# Editing an antibody against an EfeO-type cupredoxin-like protein

The target was an EfeO-type cupredoxin-like domain-containing protein from Candidatus Magasanikbacteria. Its binding site consisted mostly of loops, mixing polar groups with aromatic and methionine side chains.

Target sequence: MPSVSDVFAKAPQTSSTAPKNVLNEQGKQIVTMTAKGFQYTLTSAATIKAGVPTTLIVDDQGIQGCGIFLASRGLIDSFVELKLGKNTIDLGTPKAGTYKITCSMGMVAPVTLHIQ

Starting antibody Fv: VH: DVQLQESGPSLVKPSQTLSLTCSVTGDSIIYKLWSWIRKFPGNRLEYMGFVYASGDIFYNPSLKSRISITRDTSKNQYYLDLNSVTTEDTATYYCANIRKNYWGQGTLVTVSA VL: DIVLTQSPATLSVTPGNSVSLSCRASQSVLMLLHWYQQKSHESPRLLIKYASRRVSGIPSRFSGSGSGTDFTLSINSVETEDFGMYFCQQVVGKHKTFGGGTKLEIK

Computed backbone of the complex, before any changes:
């Protein structure tokens, strides 16, 4: 029986348990973020797997200005007008790369998503 | 159905505080931005400010020293206080949520001696 | 403050004719501009949101165009119920300023 220190020292807490945002929901990779004021905030891990069906969930908690129009070059063909509360956006099976999520006119500081 | 209703006095004396209530029915005021707007007799609209959450407010700079916008989530109401009024504050006052396009009917407040 | 200048101040038109109303911003507001109609003793009525998106229930004779600093509200074949005030409003930031308005009146 491995000792308690060995189990915790192995950092099982940093495994898939800690970054739970890459959990399957019908085999889908889930990215979550909040939108409030003039800011997007990623609430899941910033690094995800390429070539996996991926869903972006945005919780609009009162986003303002151009932040209502969410965009991401290479991940989203156009922009998405956010509605207050939960917004579910299908990202398909994204290719490896570094992507920025921002407003359609670039006035919100971008959130960076690394897909690899 | 969402309804906004302004209430308060229709006549206020100069130097007094104008106090209005917006009662919101059919939706919660939590996590939404609630504005006050006024229309002067010459058909000019002025954005006065908003309340969103505790400490998350905005006041028109031209009104900053005289205006306070507050809310009571337990009553689902938000409020306008405009102190030291003059006859130039005579207007129809509207409560609104601009993003949702909710507007009250407006209430005329006359400032007169 | 972002200043919105509407012109003309008054526009006289015979019903059936088409008109365009101008709104110019003192700095870019991107597409974050709304158009309202306001008749006497009524609340503002949102016609066009975000420069060009007609609100559900607004007649198709109303359309909006422009971005940045120059915006136009167009009314094709003005009807008698269209007379009244028209305002633009920008919603870029916290101070959501209005234009001075254009009065649309019967010629």
């Amino acid at each position: 029986m491995p000792s308690v220190s060995d189990v915790f020292a192995k950092a099982p807490q940093t495994s898939s348990t800690a970054p739970k945002n890459v959990l399957n929901e019908q085999g889908k990779q889930i990215v979550t973020m909040t939108a409030k004021g003039f800011q997007y905030t990623l609430t899941s891990a910033a690094t995800i797997k390429a070539g996996v069906p991926t869903t972006l969930i945005v919780d609009d908690q009162g986003i303002q200005g151009c932040g209502i129009f969410l965009a991401s070059r290479g991940l989203i063909d156009s922009f998405v007008e956010l509605k207050l509360g939960k917004n579910t956006i299908d990202l398909g099976t994204p290719k490896a790369g570094t992507y920025k999520i921002t407003c359609s006119m670039g006035m919100v500081a971008p959130v960076t998503l690394h897909i690899q | 159905d969402v309804q906004l209703q302004e209430s308060g006095p229709s006549l206020v004396k100069p130097s007094q505080t104008l106090s209005l209530t917006c009662s919101v029915t059919g939706d919660s005021i939590i996590y939404k931005l609630w504005s006050w707007i006024r229309k002067f007799p010459g058909n000019r609209l002025e954005y006065m400010g908003f309340v969103y959450a505790s400490g998350d407010i905005f006041y028109n700079p031209s009104l900053k020293s005289r205006i306070s916008i507050t809310r009571d989530t337990s009553k689902n109401q938000y409020y306008l206080d405009l102190n030291s009024v003059t006859t130039e504050d005579t207007a129809t006052y509207y409560c609104a949520n601009i993003r949702k396009n909710y507007w009250g009917q407006g209430t005329l407040v006359t400032v007169s001696a | 403050d972002i200043v919105l200048t509407q012109s003309p101040a008054t526009l006289s038109v015979t019903p059936g004719n088409s008109v365009s109303l101008s709104c110019r911003a003192s700095q870019s507001v991107l597409m974050l501009l709304h158009w309202y109609q306001q008749k006497s003793h009524e609340s503002p009525r949102l016609l066009i949101k975000y420069a060009s998106r007609r609100v559900s229930g607004i007649p198709s004779r109303f359309s909006g165009s422009g971005s940045g600093t120059d915006f136009t509200l167009s009314i094709n074949s003005v009807e008698t119920e269209d007379f009244g005030m028209y305002f633009c409003q920008q919603v870029v930031g916290k101070h959501k300023t209005f234009g001075g308005g254009t009065k649309l009146e019967i010629k």

All structures and binding effects here came from computation, not experiment. Numbering runs sequentially along each chain, not by an antibody scheme.

At the start, heavy-chain Arg99 in CDR-H3 formed a salt bridge with target Asp60, while light-chain CDR-L1 lay against target Phe69, Met105 and Met107. Each mutant was built on and compared with the reference, the best design up to that point.

## Heavy-chain A53S and light-chain M31F

With heavy-chain A53S and light-chain M31F, predicted binding got better. Light-chain Met31 had rested on target Met105, whereas Phe31 met target Phe69, plausibly a favorable aromatic pairing. Heavy-chain position 53 had no steady contact before or after, but neither edit was tested alone. Both were carried forward.

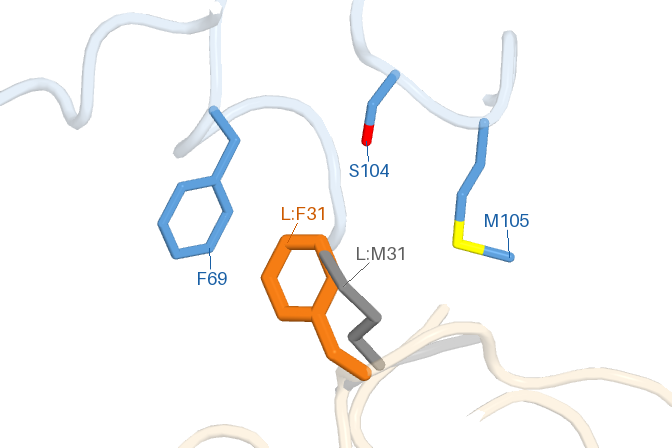
Light-chain M31F, with the old side chain gray, the new one orange, and target Phe69, Ser104 and Met105 blue. Only one of the repeated predictions is pictured each time, with dashes for its possible hydrogen bonds; only those that persist from model to model count as bonds in the text.

## Heavy-chain D27S and light-chain K94W

Heavy-chain D27S with light-chain K94W was predicted to be a strongly affinity-reducing change. Light-chain Lys94 had leaned on target Phe38, and heavy-chain Asp27 had no steady partner. The mutant could not be placed reliably, so contacts could not explain the loss.

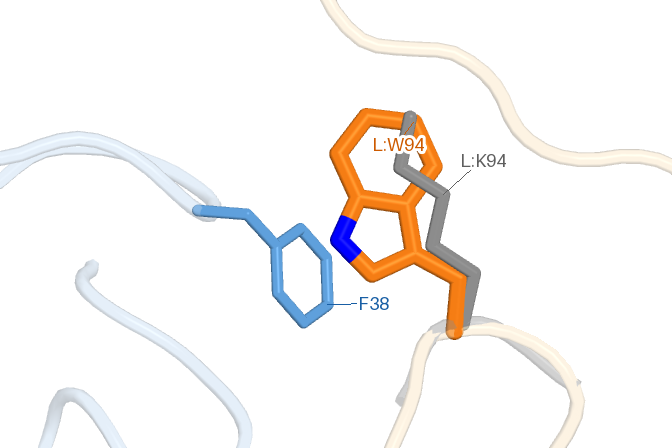
Light-chain K94W laid onto the reference pose, beside target Phe38.

## Heavy-chain Y31L and Y52L

For heavy-chain Y31L and Y52L, the modelled interface bound worse. Both tyrosines had touched target Gln61, with Tyr52 hydrogen-bonding to its backbone. Heavy-chain Leu52 lay against target Lys36 and Gly62, and Leu31 only grazed target Leu84. New contacts nearby apparently did not make up for losing those to Gln61 and loosening the hold of heavy-chain Arg99.

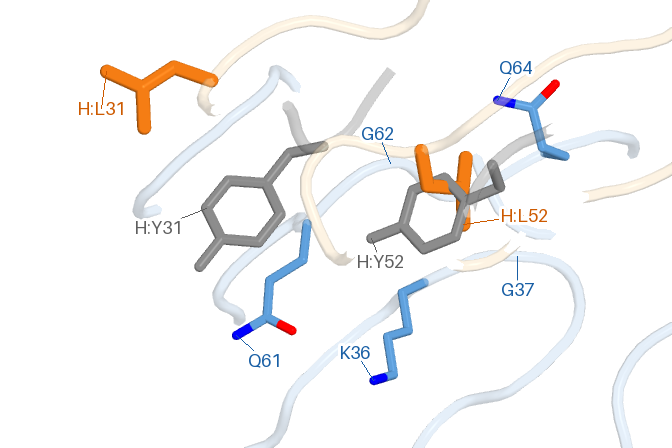
Heavy-chain Y52L and Y31L with target Lys36, Gln61 and Gly62.

## Heavy-chain L33V and Y52D

Relative to the reference, heavy-chain L33V and Y52D made the predicted interaction stronger. Val33 kept the leucine's contact with target Gln64, which Asp52 only brushed. Heavy-chain neighbors took over the tyrosine's partners: Ser53 hydrogen-bonded to the target Gln61 backbone, and Ser54 to target Lys36. Heavy-chain Phe50 also reached Gln64, so the smaller side chains may have let CDR-H2 settle closer. This mutant became the reference.

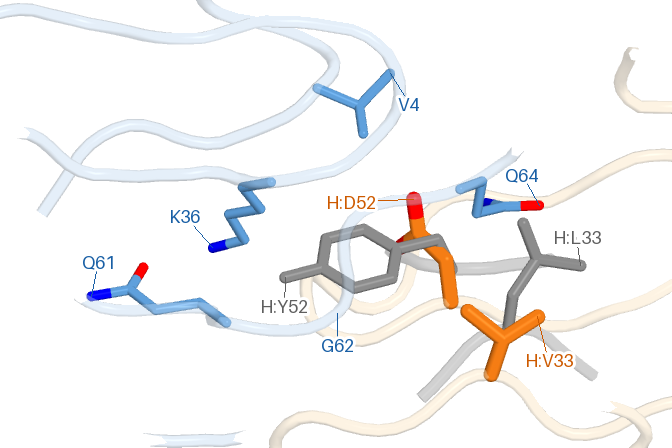
Heavy-chain Y52D and L33V with target Lys36, Gln61 and Gln64.

## Heavy-chain R99P and K100T

What heavy-chain R99P and K100T did to computed binding was weaken it greatly. Besides pairing with target Asp60, Arg99 had hydrogen-bonded to the backbone of target Ile63 and Leu82 and packed against Ile68 and Leu84. Heavy-chain Lys100 had also touched Leu84. Neither replacement held a steady contact, and proline may also have distorted CDR-H3.

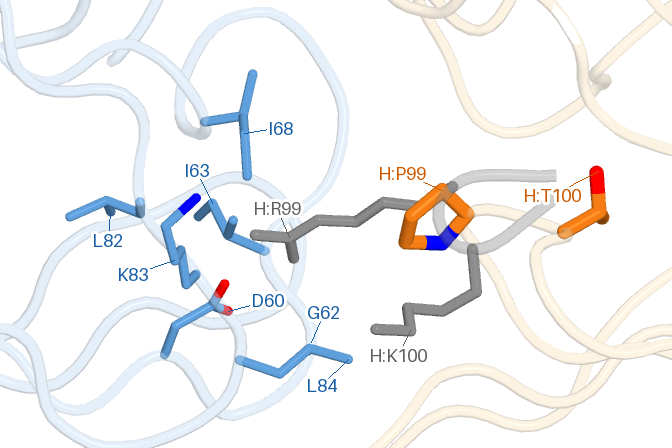
Heavy-chain R99P and K100T with target Asp60, Ile63, Leu82 and Leu84.

## Light-chain V91D

Relative to the reference, light-chain V91D seemed to disfavor complex formation in the model. Either side chain at this CDR-L3 position only skimmed target Gly65, while contact with target Met105 passed from light-chain Phe31 to Val92. The contacts explained little, although partly burying an unpaired charge could have been costly.

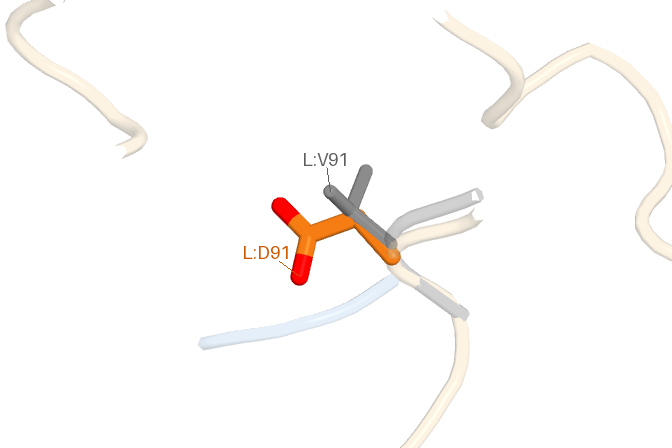
Light-chain V91D, with no target residue near enough to draw.

## Heavy-chain D52Q and R99Y

When it came to heavy-chain D52Q and R99Y, predicted binding got far worse. In a shifted pose, Gln52 hydrogen-bonded to target Gln64 and the Gly62 backbone, and Tyr99 to the target Gly65 backbone. These gains apparently could not replace the lost salt bridge to target Asp60 and the hydrogen bonds of the CDR-H2 serines.

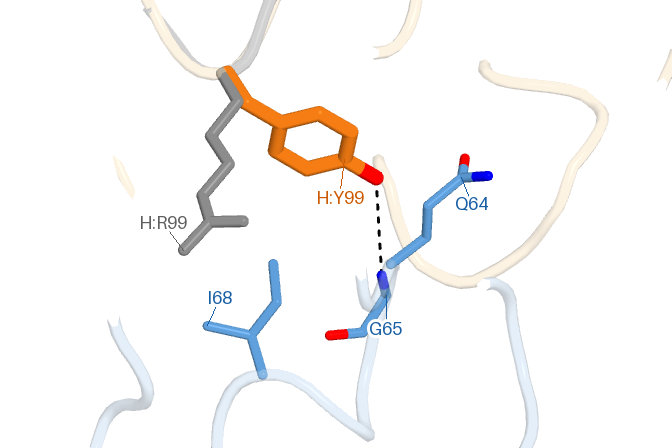
Heavy-chain R99Y with target Gln64, Gly65 and Ile68, the reference laid onto the new pose.

## Heavy-chain V33F and R99W

For the modelled complex, heavy-chain V33F with R99W was a severely affinity-reducing change. No dependable pose emerged. Tryptophan could not reproduce arginine's charge pairing, and phenylalanine may have crowded target Gln64, where valine had fitted.

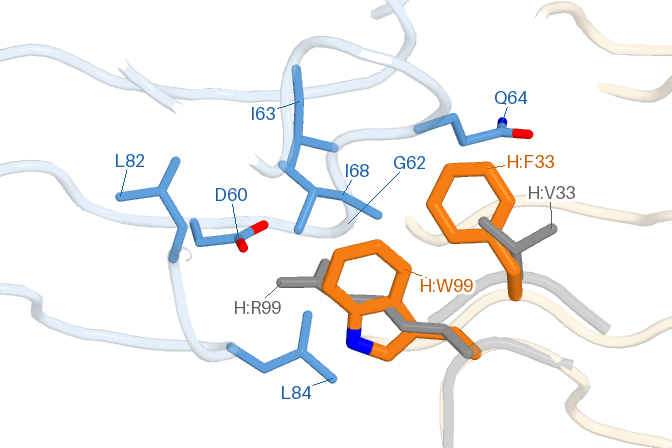
Heavy-chain R99W and V33F laid onto the reference pose, with target Asp60, Gln64 and Ile68.

## Light-chain L32S and K94V

With light-chain L32S and K94V, the interface was predicted to bind far worse. Leu32 had covered target Gly65, Cys66 and Phe69, and the small serine held none of them. Val94 still touched target Phe38, as lysine had. Lost packing at position 32 was a likely cause, though the edits were not separated.

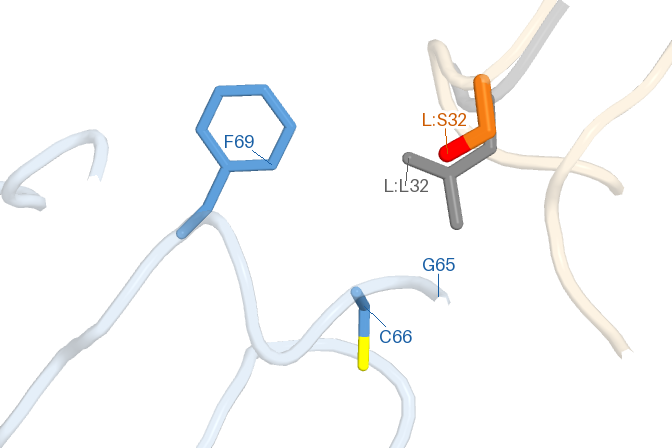
Light-chain L32S with target Gly65, Cys66 and Phe69.

## Heavy-chain R99W and light-chain Y50Q

Against the reference, heavy-chain R99W and light-chain Y50Q made the computed interaction much weaker. The edits removed both the arginine facing target Asp60 and the CDR-L2 ring resting on target Phe69. The resulting pose was too uncertain to interpret.

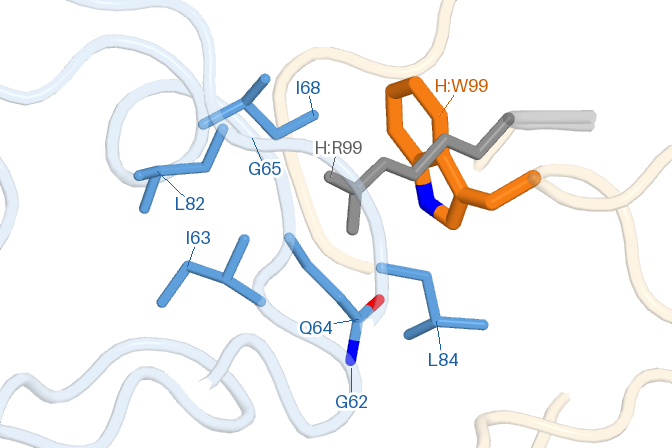
Heavy-chain R99W with target Ile63, Ile68 and Leu82.

## Light-chain L32H

What light-chain L32H did to predicted binding was strengthen it. Histidine kept the packing against target Cys66 and Phe69, traded Gly65 for Met105, and hydrogen-bonded to target Ser104. Light-chain Leu30 and Phe31 also reached Ser104, and Phe31 exchanged target Met105 for Phe79. A ring that both packs and hydrogen-bonds seemed to suit this partly polar patch. The edit joined the reference.

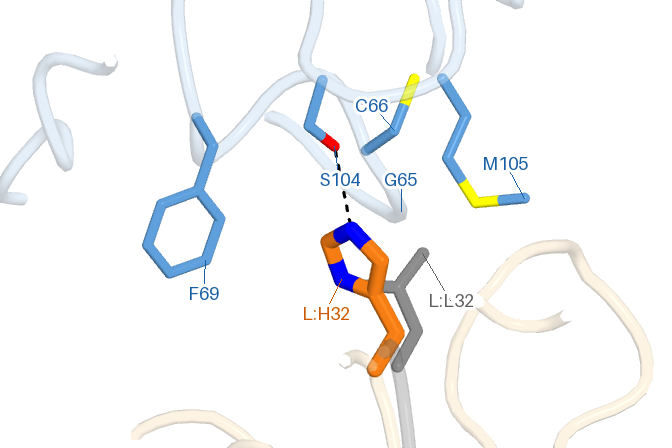
Light-chain L32H with target Cys66, Phe69, Ser104 and Met105.

## Light-chain F31L

Compared with the new reference, light-chain F31L appeared to strongly disfavor the modelled complex. Phenylalanine had touched target Phe69, Phe79 and Ser104, but leucine found no lasting partner. Light-chain His32 also lost its bond to Ser104 and bonded to the target Gly65 backbone instead. This isolated edit suggested that hydrophobicity alone could not replace the ring's shape and reach.

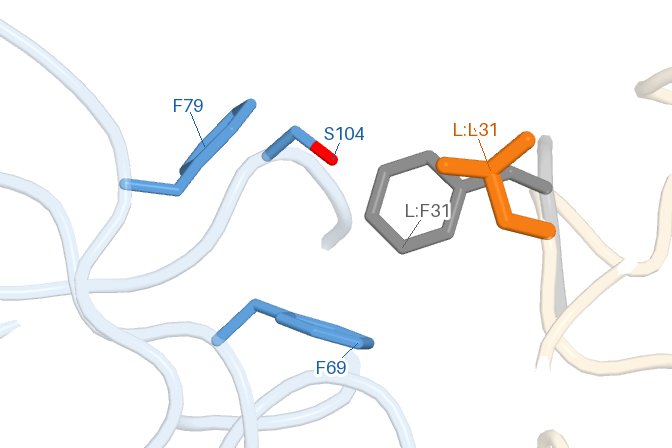
Light-chain F31L with target Phe69, Phe79 and Ser104.

## Heavy-chain K32S and light-chain F31L

With heavy-chain K32S and light-chain F31L, expected binding got much worse. Heavy-chain Ser32 kept the lysine's contact with target Leu84 and added a backbone hydrogen bond to target Gln61. The light chain lost the same contacts as with F31L alone, and the serine offered no evident rescue.

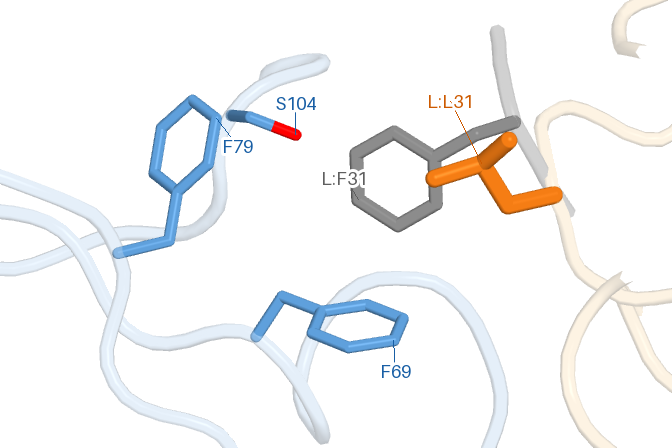
Light-chain F31L in the double mutant, with target Phe69, Phe79 and Ser104.

## Heavy-chain R99F and light-chain Y50F

Heavy-chain R99F with light-chain Y50F was computed to be a sharply affinity-reducing change. Light-chain Phe50 stayed on target Phe69, whereas heavy-chain Phe99 retained only target Ile68. The loss of arginine's polar bonds was therefore the likelier cause.

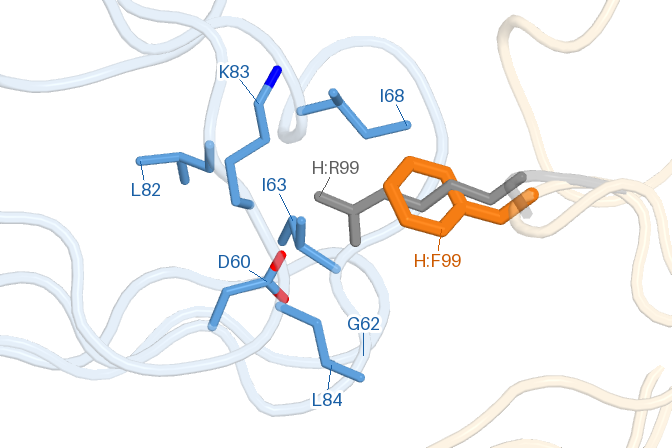
Heavy-chain R99F with target Asp60, Ile63, Ile68 and Leu82.

## Heavy-chain D52T and light-chain S28G

For heavy-chain D52T and light-chain S28G, the predicted interface bound worse. Heavy-chain Asp52 had only brushed target Gly37 and Gln64, and threonine made no steady contact. Light-chain position 28 grazed target Met105 either way. Yet heavy-chain Ser53 and Ser54 lost their hydrogen bonds, suggesting that aspartate had helped position CDR-H2.

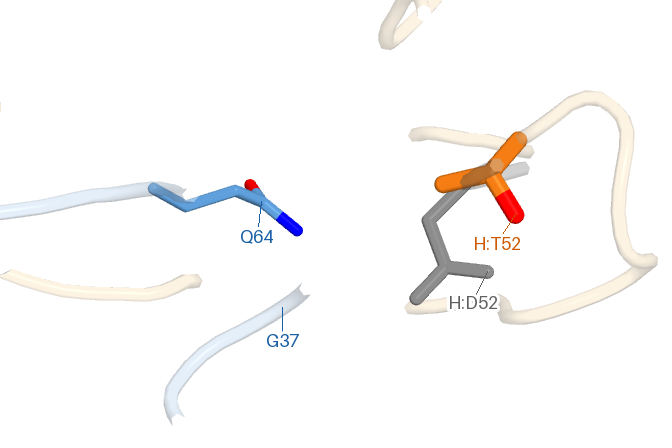
Heavy-chain D52T with target Gly37 and Gln64.

## Heavy-chain Y31V and R99L

Relative to the reference, heavy-chain Y31V and R99L made the modelled interaction far weaker. Val31 gave up the tyrosine's contact with target Gln61 and scarcely reached Leu84. Leu99 merely grazed target Ile68, and its inability to make arginine's polar bonds probably mattered.

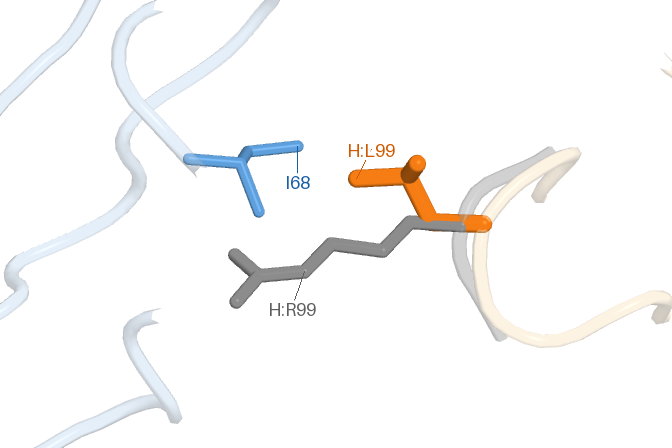
Heavy-chain R99L with target Ile68, the reference laid onto the new pose.

## Heavy-chain S53D

What heavy-chain S53D did to predicted binding was leave it about as it was. A salt bridge with target Lys36 replaced serine's hydrogen bond to the target Gln61 backbone, apparently an even trade. The reference kept serine.

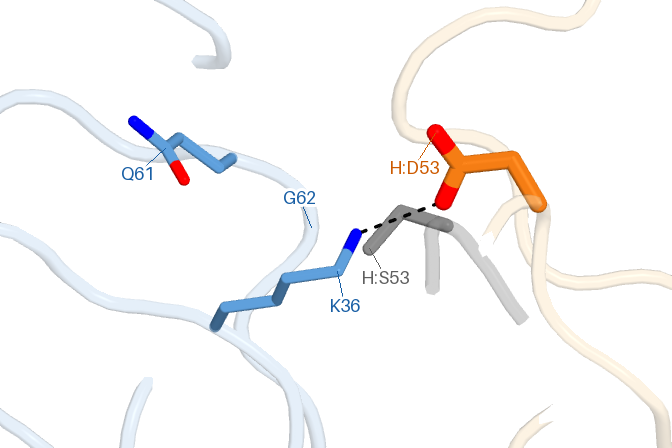
Heavy-chain S53D with target Lys36, Gln61 and Gly62.

## The final design

The best design carried heavy-chain L33V, Y52D and A53S with light-chain M31F and L32H. It was predicted to bind far better than the starting antibody, through a confidently modelled interface.

Final sequence: VH: DVQLQESGPSLVKPSQTLSLTCSVTGDSIIYKVWSWIRKFPGNRLEYMGFVDSSGDIFYNPSLKSRISITRDTSKNQYYLDLNSVTTEDTATYYCANIRKNYWGQGTLVTVSA VL: DIVLTQSPATLSVTPGNSVSLSCRASQSVLFHLHWYQQKSHESPRLLIKYASRRVSGIPSRFSGSGSGTDFTLSINSVETEDFGMYFCQQVVGKHKTFGGGTKLEIK

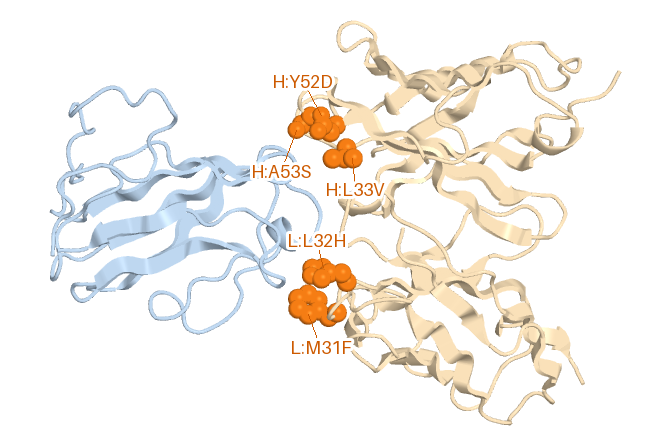
The final complex, with the target pale blue, the binder pale orange and the side chains that differ from the start as orange spheres.

## What this target wants from a binder

The predictions favored arginine at heavy-chain position 99, where one long, charged side chain reached target Asp60, nearby backbone and hydrophobic neighbors. Every mutant replacing it fared far worse, though each carried a second edit.

In the light chain, they favored phenylalanine at 31 against target Phe69 and Phe79, and histidine at 32 for packing and a hydrogen bond to target Ser104. In the heavy chain, they favored compact Val33 and Asp52 together, with small polar residues at 53 and 54 facing target Gln61 and Lys36.

The predictions argued against leucine at light-chain 31 and aspartate at light-chain 91. Paired edits also cautioned, less directly, against shrinking light-chain 32 or replacing light-chain Lys94 or heavy-chain Tyr31.